# Editing a nanobody against a DUF3795 domain-containing protein

An arginine on a target loop, held by two acidic side chains of the starting nanobody, was the most distinctive residue of this site. Next to it lay a tyrosine, and beyond that a largely hydrophobic surface. The target was a DUF3795 domain-containing protein from Thermotogae.

Target sequence: MDWVSSLRGYCGIDCGECNAYKATVNKDNALKAKTAAKWNEQLGTNMKPEELTCLGCKSNVNIRYCSECHIKACNETKGTEICSDCDSYPCDQITDFLKHMPEVKALLDQLYDIRKRFSK

Starting nanobody (VHH): QVQLQESGGGSVQAGGSLRLSCVASGSSFSLFIMDWYRQAPGKQRELVAGIFRSGSPEYGDFVKGRFTISRDNAKNTVYLQMDSLKPEDTAVYYCAAFPHPPHPPPFGYWGHGTQVTVSS

Folding the sequences together gives this model.
Amino acid sequence: MDWVSSLRGYCGIDCGECNAYKATVNKDNALKAKTAAKWNEQLGTNMKPEELTCLGCKSNVNIRYCSECHIKACNETKGTEICSDCDSYPCDQITDFLKHMPEVKALLDQLYDIRKRFSK
Amino acid sequence: QVQLQESGGGSVQAGGSLRLSCVASGSSFSLFIMDWYRQAPGKQRELVAGIFRSGSPEYGDFVKGRFTISRDNAKNTVYLQMDSLKPEDTAVYYCAAFPHPPHPPPFGYWGHGTQVTVSS
């Protein structure tokens, strides 16, 4: 009974905490515009607010940066819901993907350890 | 770290062609969205073309039909073939690489730019 997993992305990042997701589900055009402006400043890009429409990486409505994410593609091919469910966890791809997000990696490690304890 | 180096810029008369190249350092090139941006003096930076991990291209509305983006993952290189050039295409063209979704936190890699000048 882990309803948080429906918004937790395949990589362990919480899509429910993303401002693009929040703005989309709440129909919050001001937040969408504010988020686009912030990301454009940080990235040097020129995204329009409508390009931030996103319902999470496990949906079919993603921003351009998520639609072909290699972690998403790997999980979809294997039929796993999160990288910590994969028997090969931790692999080089997820470890490199999360190298700047140690709290997310720690979460996946904890979920992996829990799964192994209940499986054995 | 990824480093990006553009080449192929220069001066050309209206109606002419140029081919821009961007060579990336690093082993993860094939996993990135690769973009070309441009910025003319006094104007906002704007997306010219992007190419997804799959090789699927994306173009800014203003360049439909005149430019072609492609990638060669074996050479860590992205190309922009620019045909039917107009004086309004005069700008500095930047290569950009986006290895992660912008959340959290967003970052990308940018080249130093190459000047394209189209004279009437």

Nothing was measured in a lab: every structure, contact and outcome was computed. Numbering runs sequentially along each chain and follows no antibody scheme.

In the starting model, the binder's first two antigen-binding loops, CDR1 and CDR2, gathered around target Arg64, Tyr65, Glu68 and His70. Its proline-rich CDR3 spread over target Ile13, Trp39, Tyr65 and Phe97, while its framework met the target stretch from Leu43 to Asn46. Each mutant was made from the working design, meaning the best sequence so far, and compared with it.

1. With Ser28 changed to His, the binder plausibly bound about as well as before, going by the prediction. Ser28 in CDR1 had no steady target contact, and histidine only grazed target Asp96. Binder Pro104 lost its packing against target Ile13 and Met101 at no evident cost. The edit was not kept.

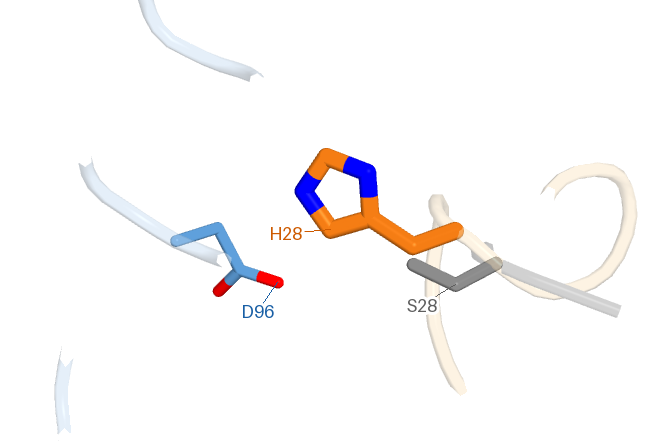
Ser28 to His near target Asp96, with the old side chain gray, the new one orange and the target residue blue. In every panel, a dashed line is a polar contact in that particular model; the description keeps to bonds found in a majority of the models.

2. Gly50 to Arg with Pro102 to Gln seemed to hurt predicted binding badly. Gly50 in CDR2 had lain just within reach of target Arg64, and Pro102 in CDR3 had nestled against target Trp39, Ile63 and Tyr65. The mutant could not be placed reliably and was dropped. Either a bulky positive charge beside the arginine or a polar amide on that hydrophobic patch could have been responsible.

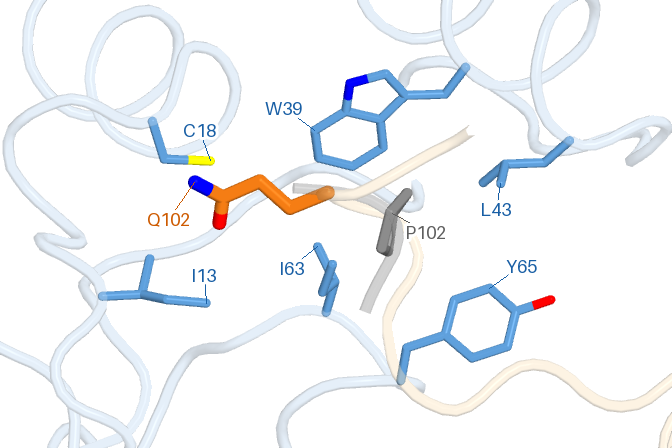
Pro102 to Gln among target residues including Trp39, Leu43, Ile63 and Tyr65.

3. According to the prediction, the Phe98 to Ile mutant bound worse than the working design. This CDR3 ring had spanned target Leu43, Thr45 and Tyr65, whereas isoleucine reached only Tyr65. Binder Ser54 also lost its hydrogen bonds to target Glu68. The shorter, branched side chain probably covered too little surface, and phenylalanine stayed.

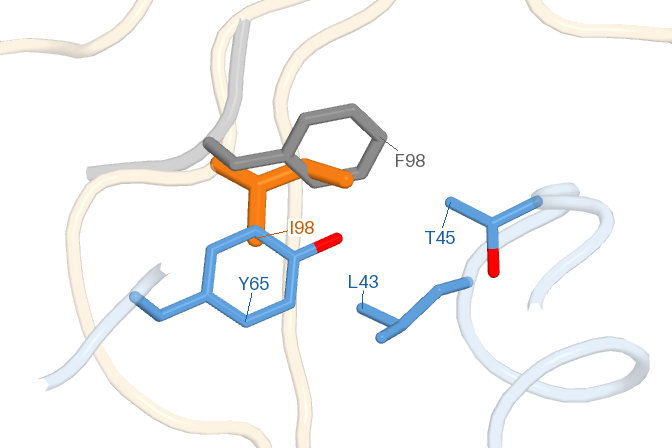
Phe98 to Ile beside target Leu43, Thr45 and Tyr65.

4. The Pro106 to Glu mutant was expected to bind more weakly than the working design. The CDR3 proline had rested on target Gln42 and Leu43, but glutamate merely brushed Leu43. A charge beside a hydrophobic residue, or a looser loop, may have caused the decline. The edit was discarded.

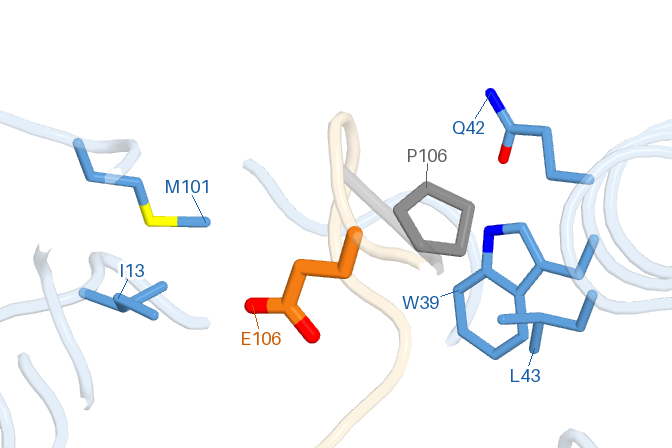
Pro106 to Glu with target Ile13, Trp39, Gln42, Leu43 and Met101.

5. With Gly50 changed to Leu, the binder was predicted to bind far worse. Glycine had made only glancing contact with target Arg64, and the mutant gave no dependable pose. Since a neutral side chain fared badly on its own, this position probably lacked room for bulk, which would also fit the arginine in mutant 2. Glycine stayed.

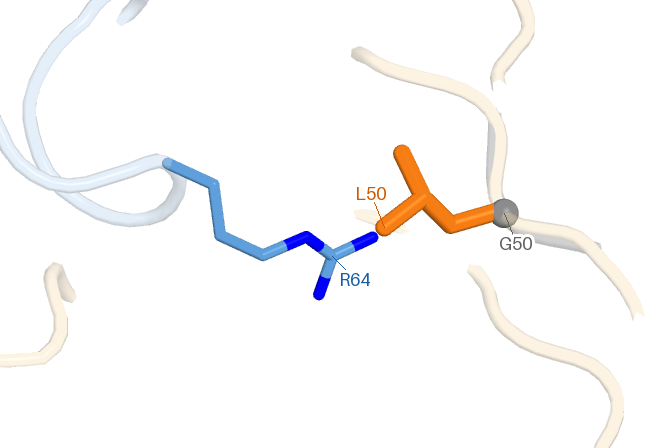
Gly50 to Leu near target Arg64, with the mutant laid onto the earlier design's pose.

6. Leu31 to Asn with Phe107 to Pro seemed to help predicted binding. In CDR1, Asn31 preserved leucine's packing against target His70 and added a hydrogen bond to target Gln93, as an amide of similar size can. In CDR3, Phe107 had leaned on the target's His100, while proline only skimmed target Leu43. Binder Arg53 traded a hydrogen bond to target Glu68 for packing. Binder Pro106 lost its packing on target Gln42 and Leu43, suggesting that lost packing alone did not explain mutant 4. Neither edit could be credited separately, and both entered the working design.

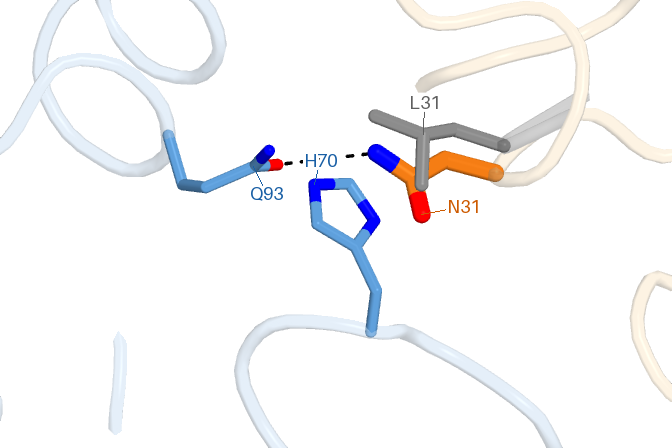
Leu31 to Asn beside target His70 and Gln93.

7. According to the prediction, the mutant combining Asp35 to Thr and Glu58 to Ala bound far worse. These acids, in CDR1 and CDR2 respectively, had each formed a salt bridge with target Arg64. Without them no trustworthy pose emerged. Charge pairing with the arginine probably mattered, although each acid's share remained unknown. Both acids were retained.

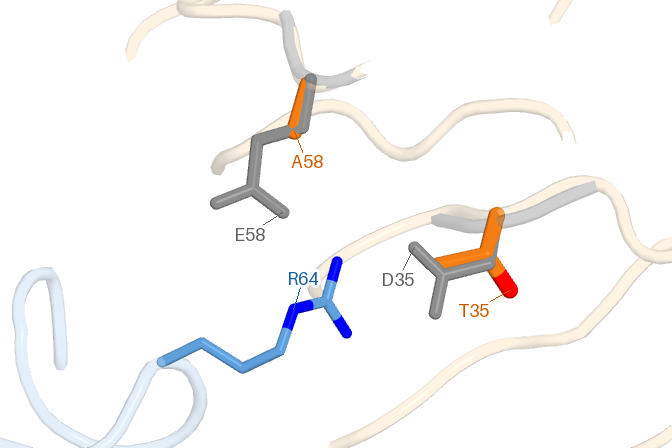
Asp35 to Thr and Glu58 to Ala around target Arg64, with the mutant laid onto the earlier design's pose.

8. The mutant pairing Asn31 to Gly with Phe52 to Pro was expected to bind much more weakly. Gly31 lost the hydrogen bond to target Gln93 and scarcely reached target His70. In CDR2, Phe52 had covered target Arg64 and Glu68, but proline met only Glu68. Both edits removed contact surface and could have altered loop shape, so the blame could not be divided. Neither was kept.

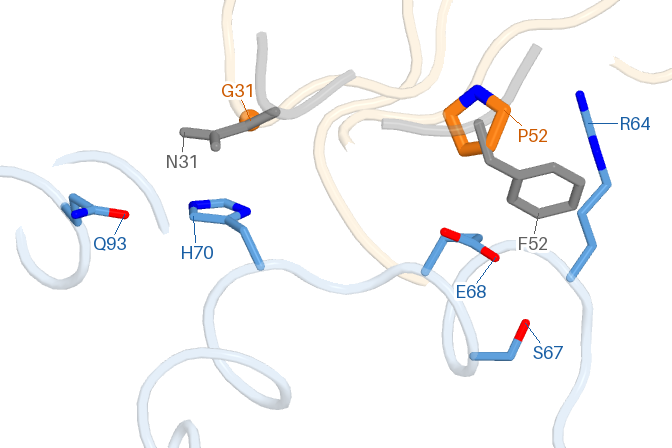
Phe52 to Pro and Asn31 to Gly with target Arg64, Ser67, Glu68, His70 and Gln93.

9. With Asn31 changed to Thr and Gly108 to Asp, the modelled binder bound far worse. Its pose was too uncertain to show new contacts. Threonine may have been unable to reproduce asparagine's contacts with target His70 and Gln93, or aspartate may have fitted poorly where the CDR3 glycine had grazed target Leu43. The pair was dropped.

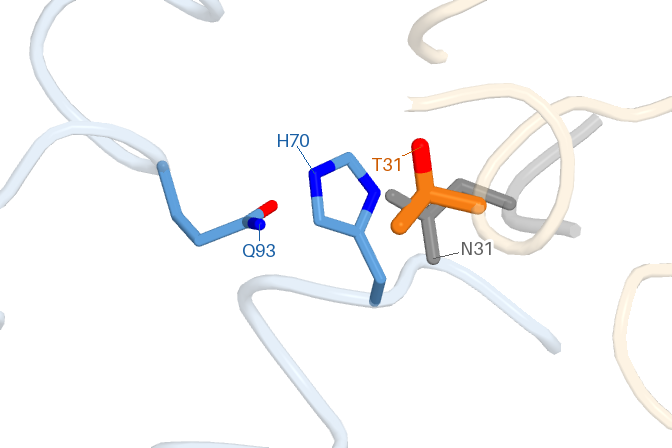
Asn31 to Thr near target His70 and Gln93.

10. Pro99 to Asn seemed to improve computed binding. Both side chains at this CDR3 position made only faint contact with target His70 and Phe97, so direct contacts did not explain the gain. Next door, binder His100 gained packing against target Met101, while binder Arg53 lost its packing against target Glu68. Removing proline's backbone constraint perhaps let CDR3 settle better. Asn99 joined the working design.

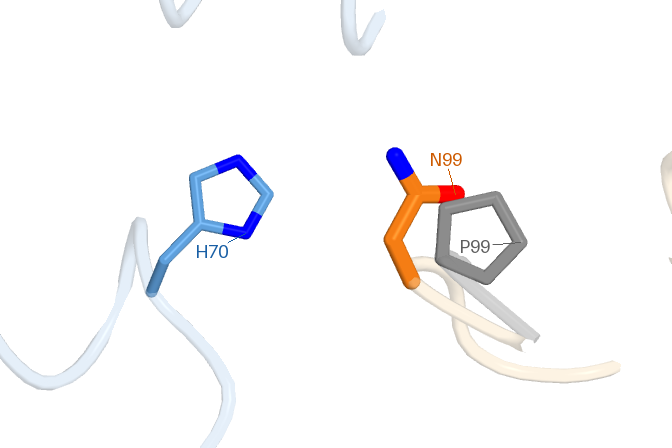
Pro99 to Asn near target His70.

11. According to the prediction, the Phe98 to Leu mutant bound far worse than the updated working design. Leucine kept the contact with target Tyr65 but lost the one with target Thr45. As with isoleucine earlier, being hydrophobic was apparently no substitute for the reach and flat face of a ring. The edit was rejected.

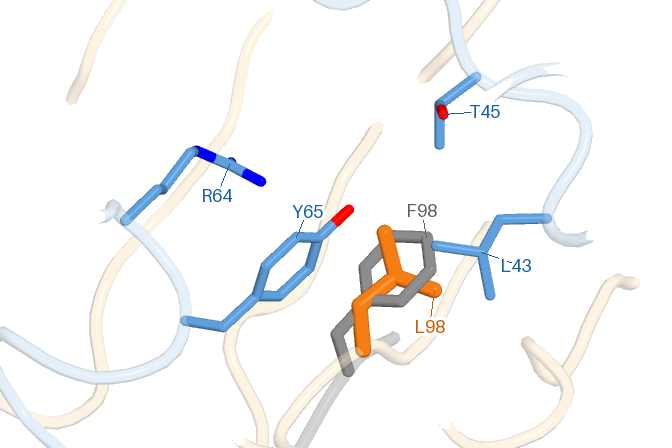
Phe98 to Leu with target Leu43, Thr45, Arg64 and Tyr65.

12. The mutant carrying His100 to Lys and Gly108 to Ala was expected to bind more weakly. Binder His100 in CDR3 had hydrogen-bonded to the backbone of target Phe97 and lain against Phe97 and Met101. Lysine kept only the Phe97 packing and brought its positive charge close to target Lys99, probably an unfavorable pairing. Ala108 pressed on target Leu43, which glycine had only brushed, but its own effect was not isolated. Neither edit was kept.

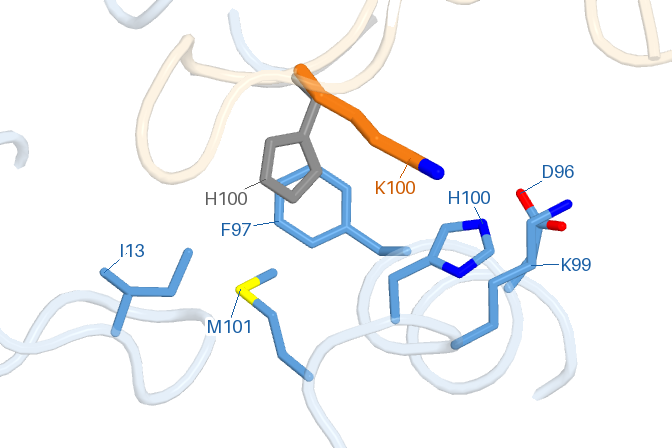
Binder His100 to Lys among target residues including Phe97, Lys99 and Met101.

13. With His103 changed to Gly and Gly108 to Ala, the binder was predicted to bind worse. His103 in CDR3 had hydrogen-bonded to the backbone of target Glu17 and packed against target Cys18 and Trp39. Glycine left only a light touch on target Ile13, and binder His100 moved from target Phe97 and Met101 to Tyr65 and Cys69. Ala108, like the glycine before it, hardly met target Leu43. Losing the histidine looked the likelier cause, though alanine could not be cleared. Both edits were dropped.

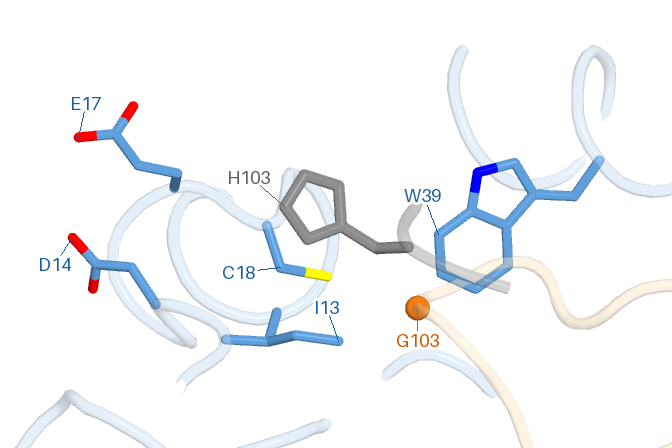
His103 to Gly with target Ile13, Asp14, Glu17, Cys18 and Trp39.

14. Ser28 to His with Pro57 to Thr seemed neutral for predicted binding. His28 now formed a hydrogen bond to target Gln93, where serine had offered no steady contact. Position 57 in CDR2 had no lasting contact with the target as either proline or threonine. The working design stayed as it was.

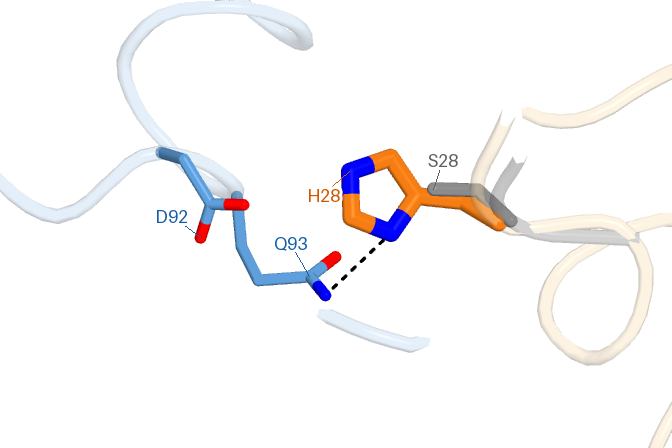
Ser28 to His near target Asp92 and Gln93.

15. According to the prediction, the mutant with Ser28 to His alone bound about the same as the working design. The new hydrogen bond to target Gln93 appeared again without benefit, perhaps because it merely replaced bonds to water. The result also suggested that Thr57 had made little difference. Serine was retained.

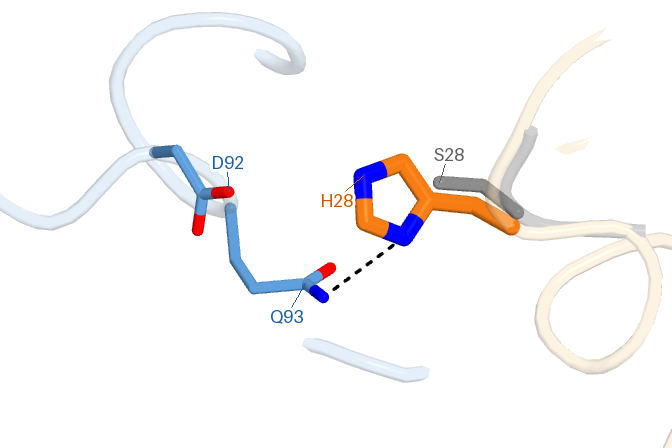
Ser28 to His with target Asp92 and Gln93.

16. The Pro105 to Glu mutant was expected to show weaker binding. The CDR3 proline had only skimmed target Gln42, and glutamate only skimmed the target's His100. However, binder His100, His103 and Pro104 lost packing against target Met101, Trp39 and Ile13, respectively. Proline probably helped by holding its neighbors in position, and it stayed.

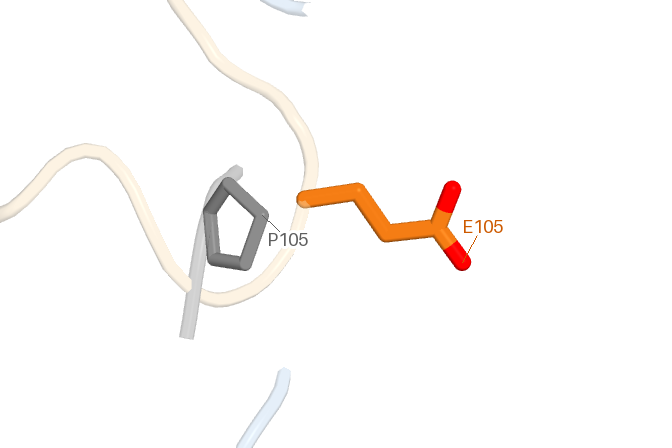
Pro105 to Glu, with the old binder laid onto the new pose and no target residue close enough to draw.

17. With His103 changed to Gly and Pro105 to Glu, the modelled binder bound far worse. Gly103 gave up the contacts with target Glu17, Cys18 and Trp39 and just reached Gln42, while Glu105 again brushed the target's His100. Binder His100, Pro101 and Pro102 also lost some packing. The drop exceeded that for Glu105 alone, suggesting that His103 made its own contribution. The pair was discarded.

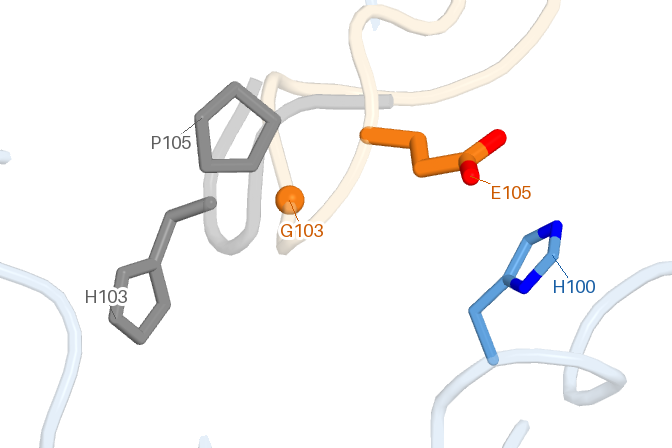
His103 to Gly and Pro105 to Glu near target His100, with the old binder laid onto the new pose.

18. Asp35 to His with Phe98 to Leu seemed to hurt computed binding. Position 35 exchanged its salt bridge with target Arg64 for a hydrogen bond to target Tyr65. Leu98 lost target Thr45 and scarcely touched Tyr65. The pose shifted, bringing binder Leu47 onto target Thr45 and binder Phe52 onto Tyr65. The decline was milder than with Leu98 alone, so the rearrangement may have partly compensated. Neither edit was kept.

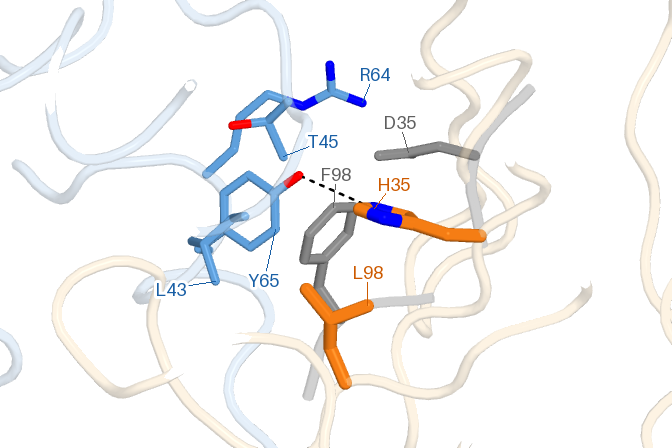
Phe98 to Leu and Asp35 to His with target Leu43, Thr45, Arg64 and Tyr65.

19. According to the prediction, the Phe52 to Asn mutant bound worse than the working design. Asparagine still lay against target Glu68 but replaced the ring's packing on target Arg64 with a hydrogen bond. Binder Ser54 lost its hydrogen bonds to Glu68. An aromatic face probably suited the arginine and supported CDR2 better, consistent with the proline in mutant 8. Phenylalanine stayed.

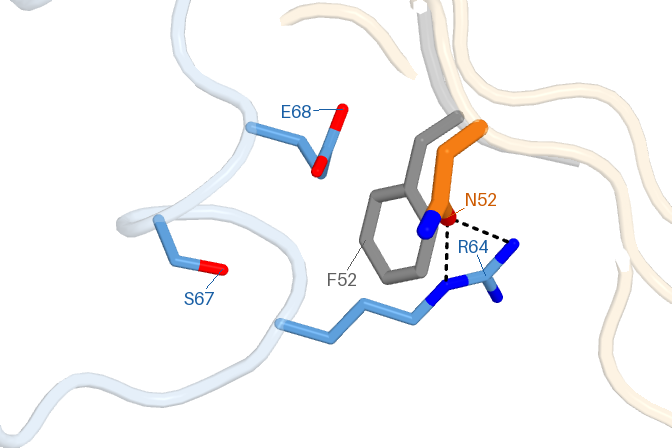
Phe52 to Asn beside target Arg64, Ser67 and Glu68.

The best design overall was mutant 10, which carried Leu31 to Asn, Pro99 to Asn and Phe107 to Pro. It was predicted to bind far better than the starting nanobody, and its interface was modelled with confidence.

Final sequence: QVQLQESGGGSVQAGGSLRLSCVASGSSFSNFIMDWYRQAPGKQRELVAGIFRSGSPEYGDFVKGRFTISRDNAKNTVYLQMDSLKPEDTAVYYCAAFNHPPHPPPPGYWGHGTQVTVSS

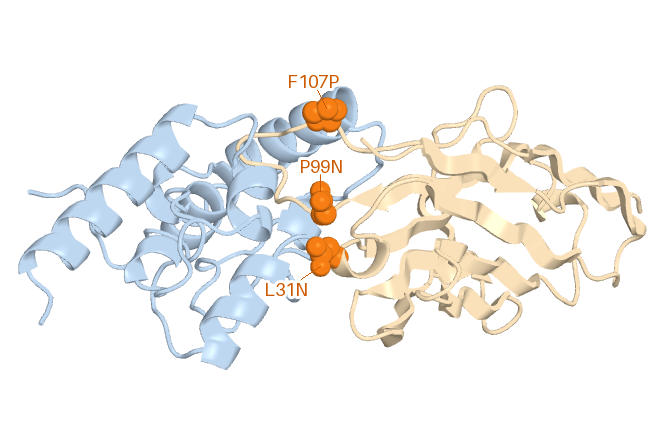
The whole final complex, with the target pale blue, the binder pale orange and the side chains that differ from the start as orange spheres.

The predictions favored a binder that surrounded target Arg64 with acids at positions 35 and 58, an aromatic ring at 52 and glycine at 50. They also favored phenylalanine at 98, spanning target Thr45 and Tyr65. Asn31, which reached target His70 and Gln93, was favored in combination with Pro107. Binder Ile33, Arg53 and Ser54 and framework residues Tyr37, Arg45, Leu47 and Trp110 also made contacts, but were never edited.

In CDR3, the preferred arrangement had asparagine at 99, prolines at 105 and 106, and histidines at 100 and 103 that both packed against the target and hydrogen-bonded to its backbone. Prolines at 101, 102 and 104 covered the hydrophobic surface, though only 102 was edited, and never alone. The predictions argued against bulk at binder position 50, removing both acids, replacing the rings at 52 or 98 with smaller side chains, and glutamate at 105 or 106. Paired edits also cast doubt on lysine at 100 and glycine at 103, while an added hydrogen bond from position 28 brought no predicted gain.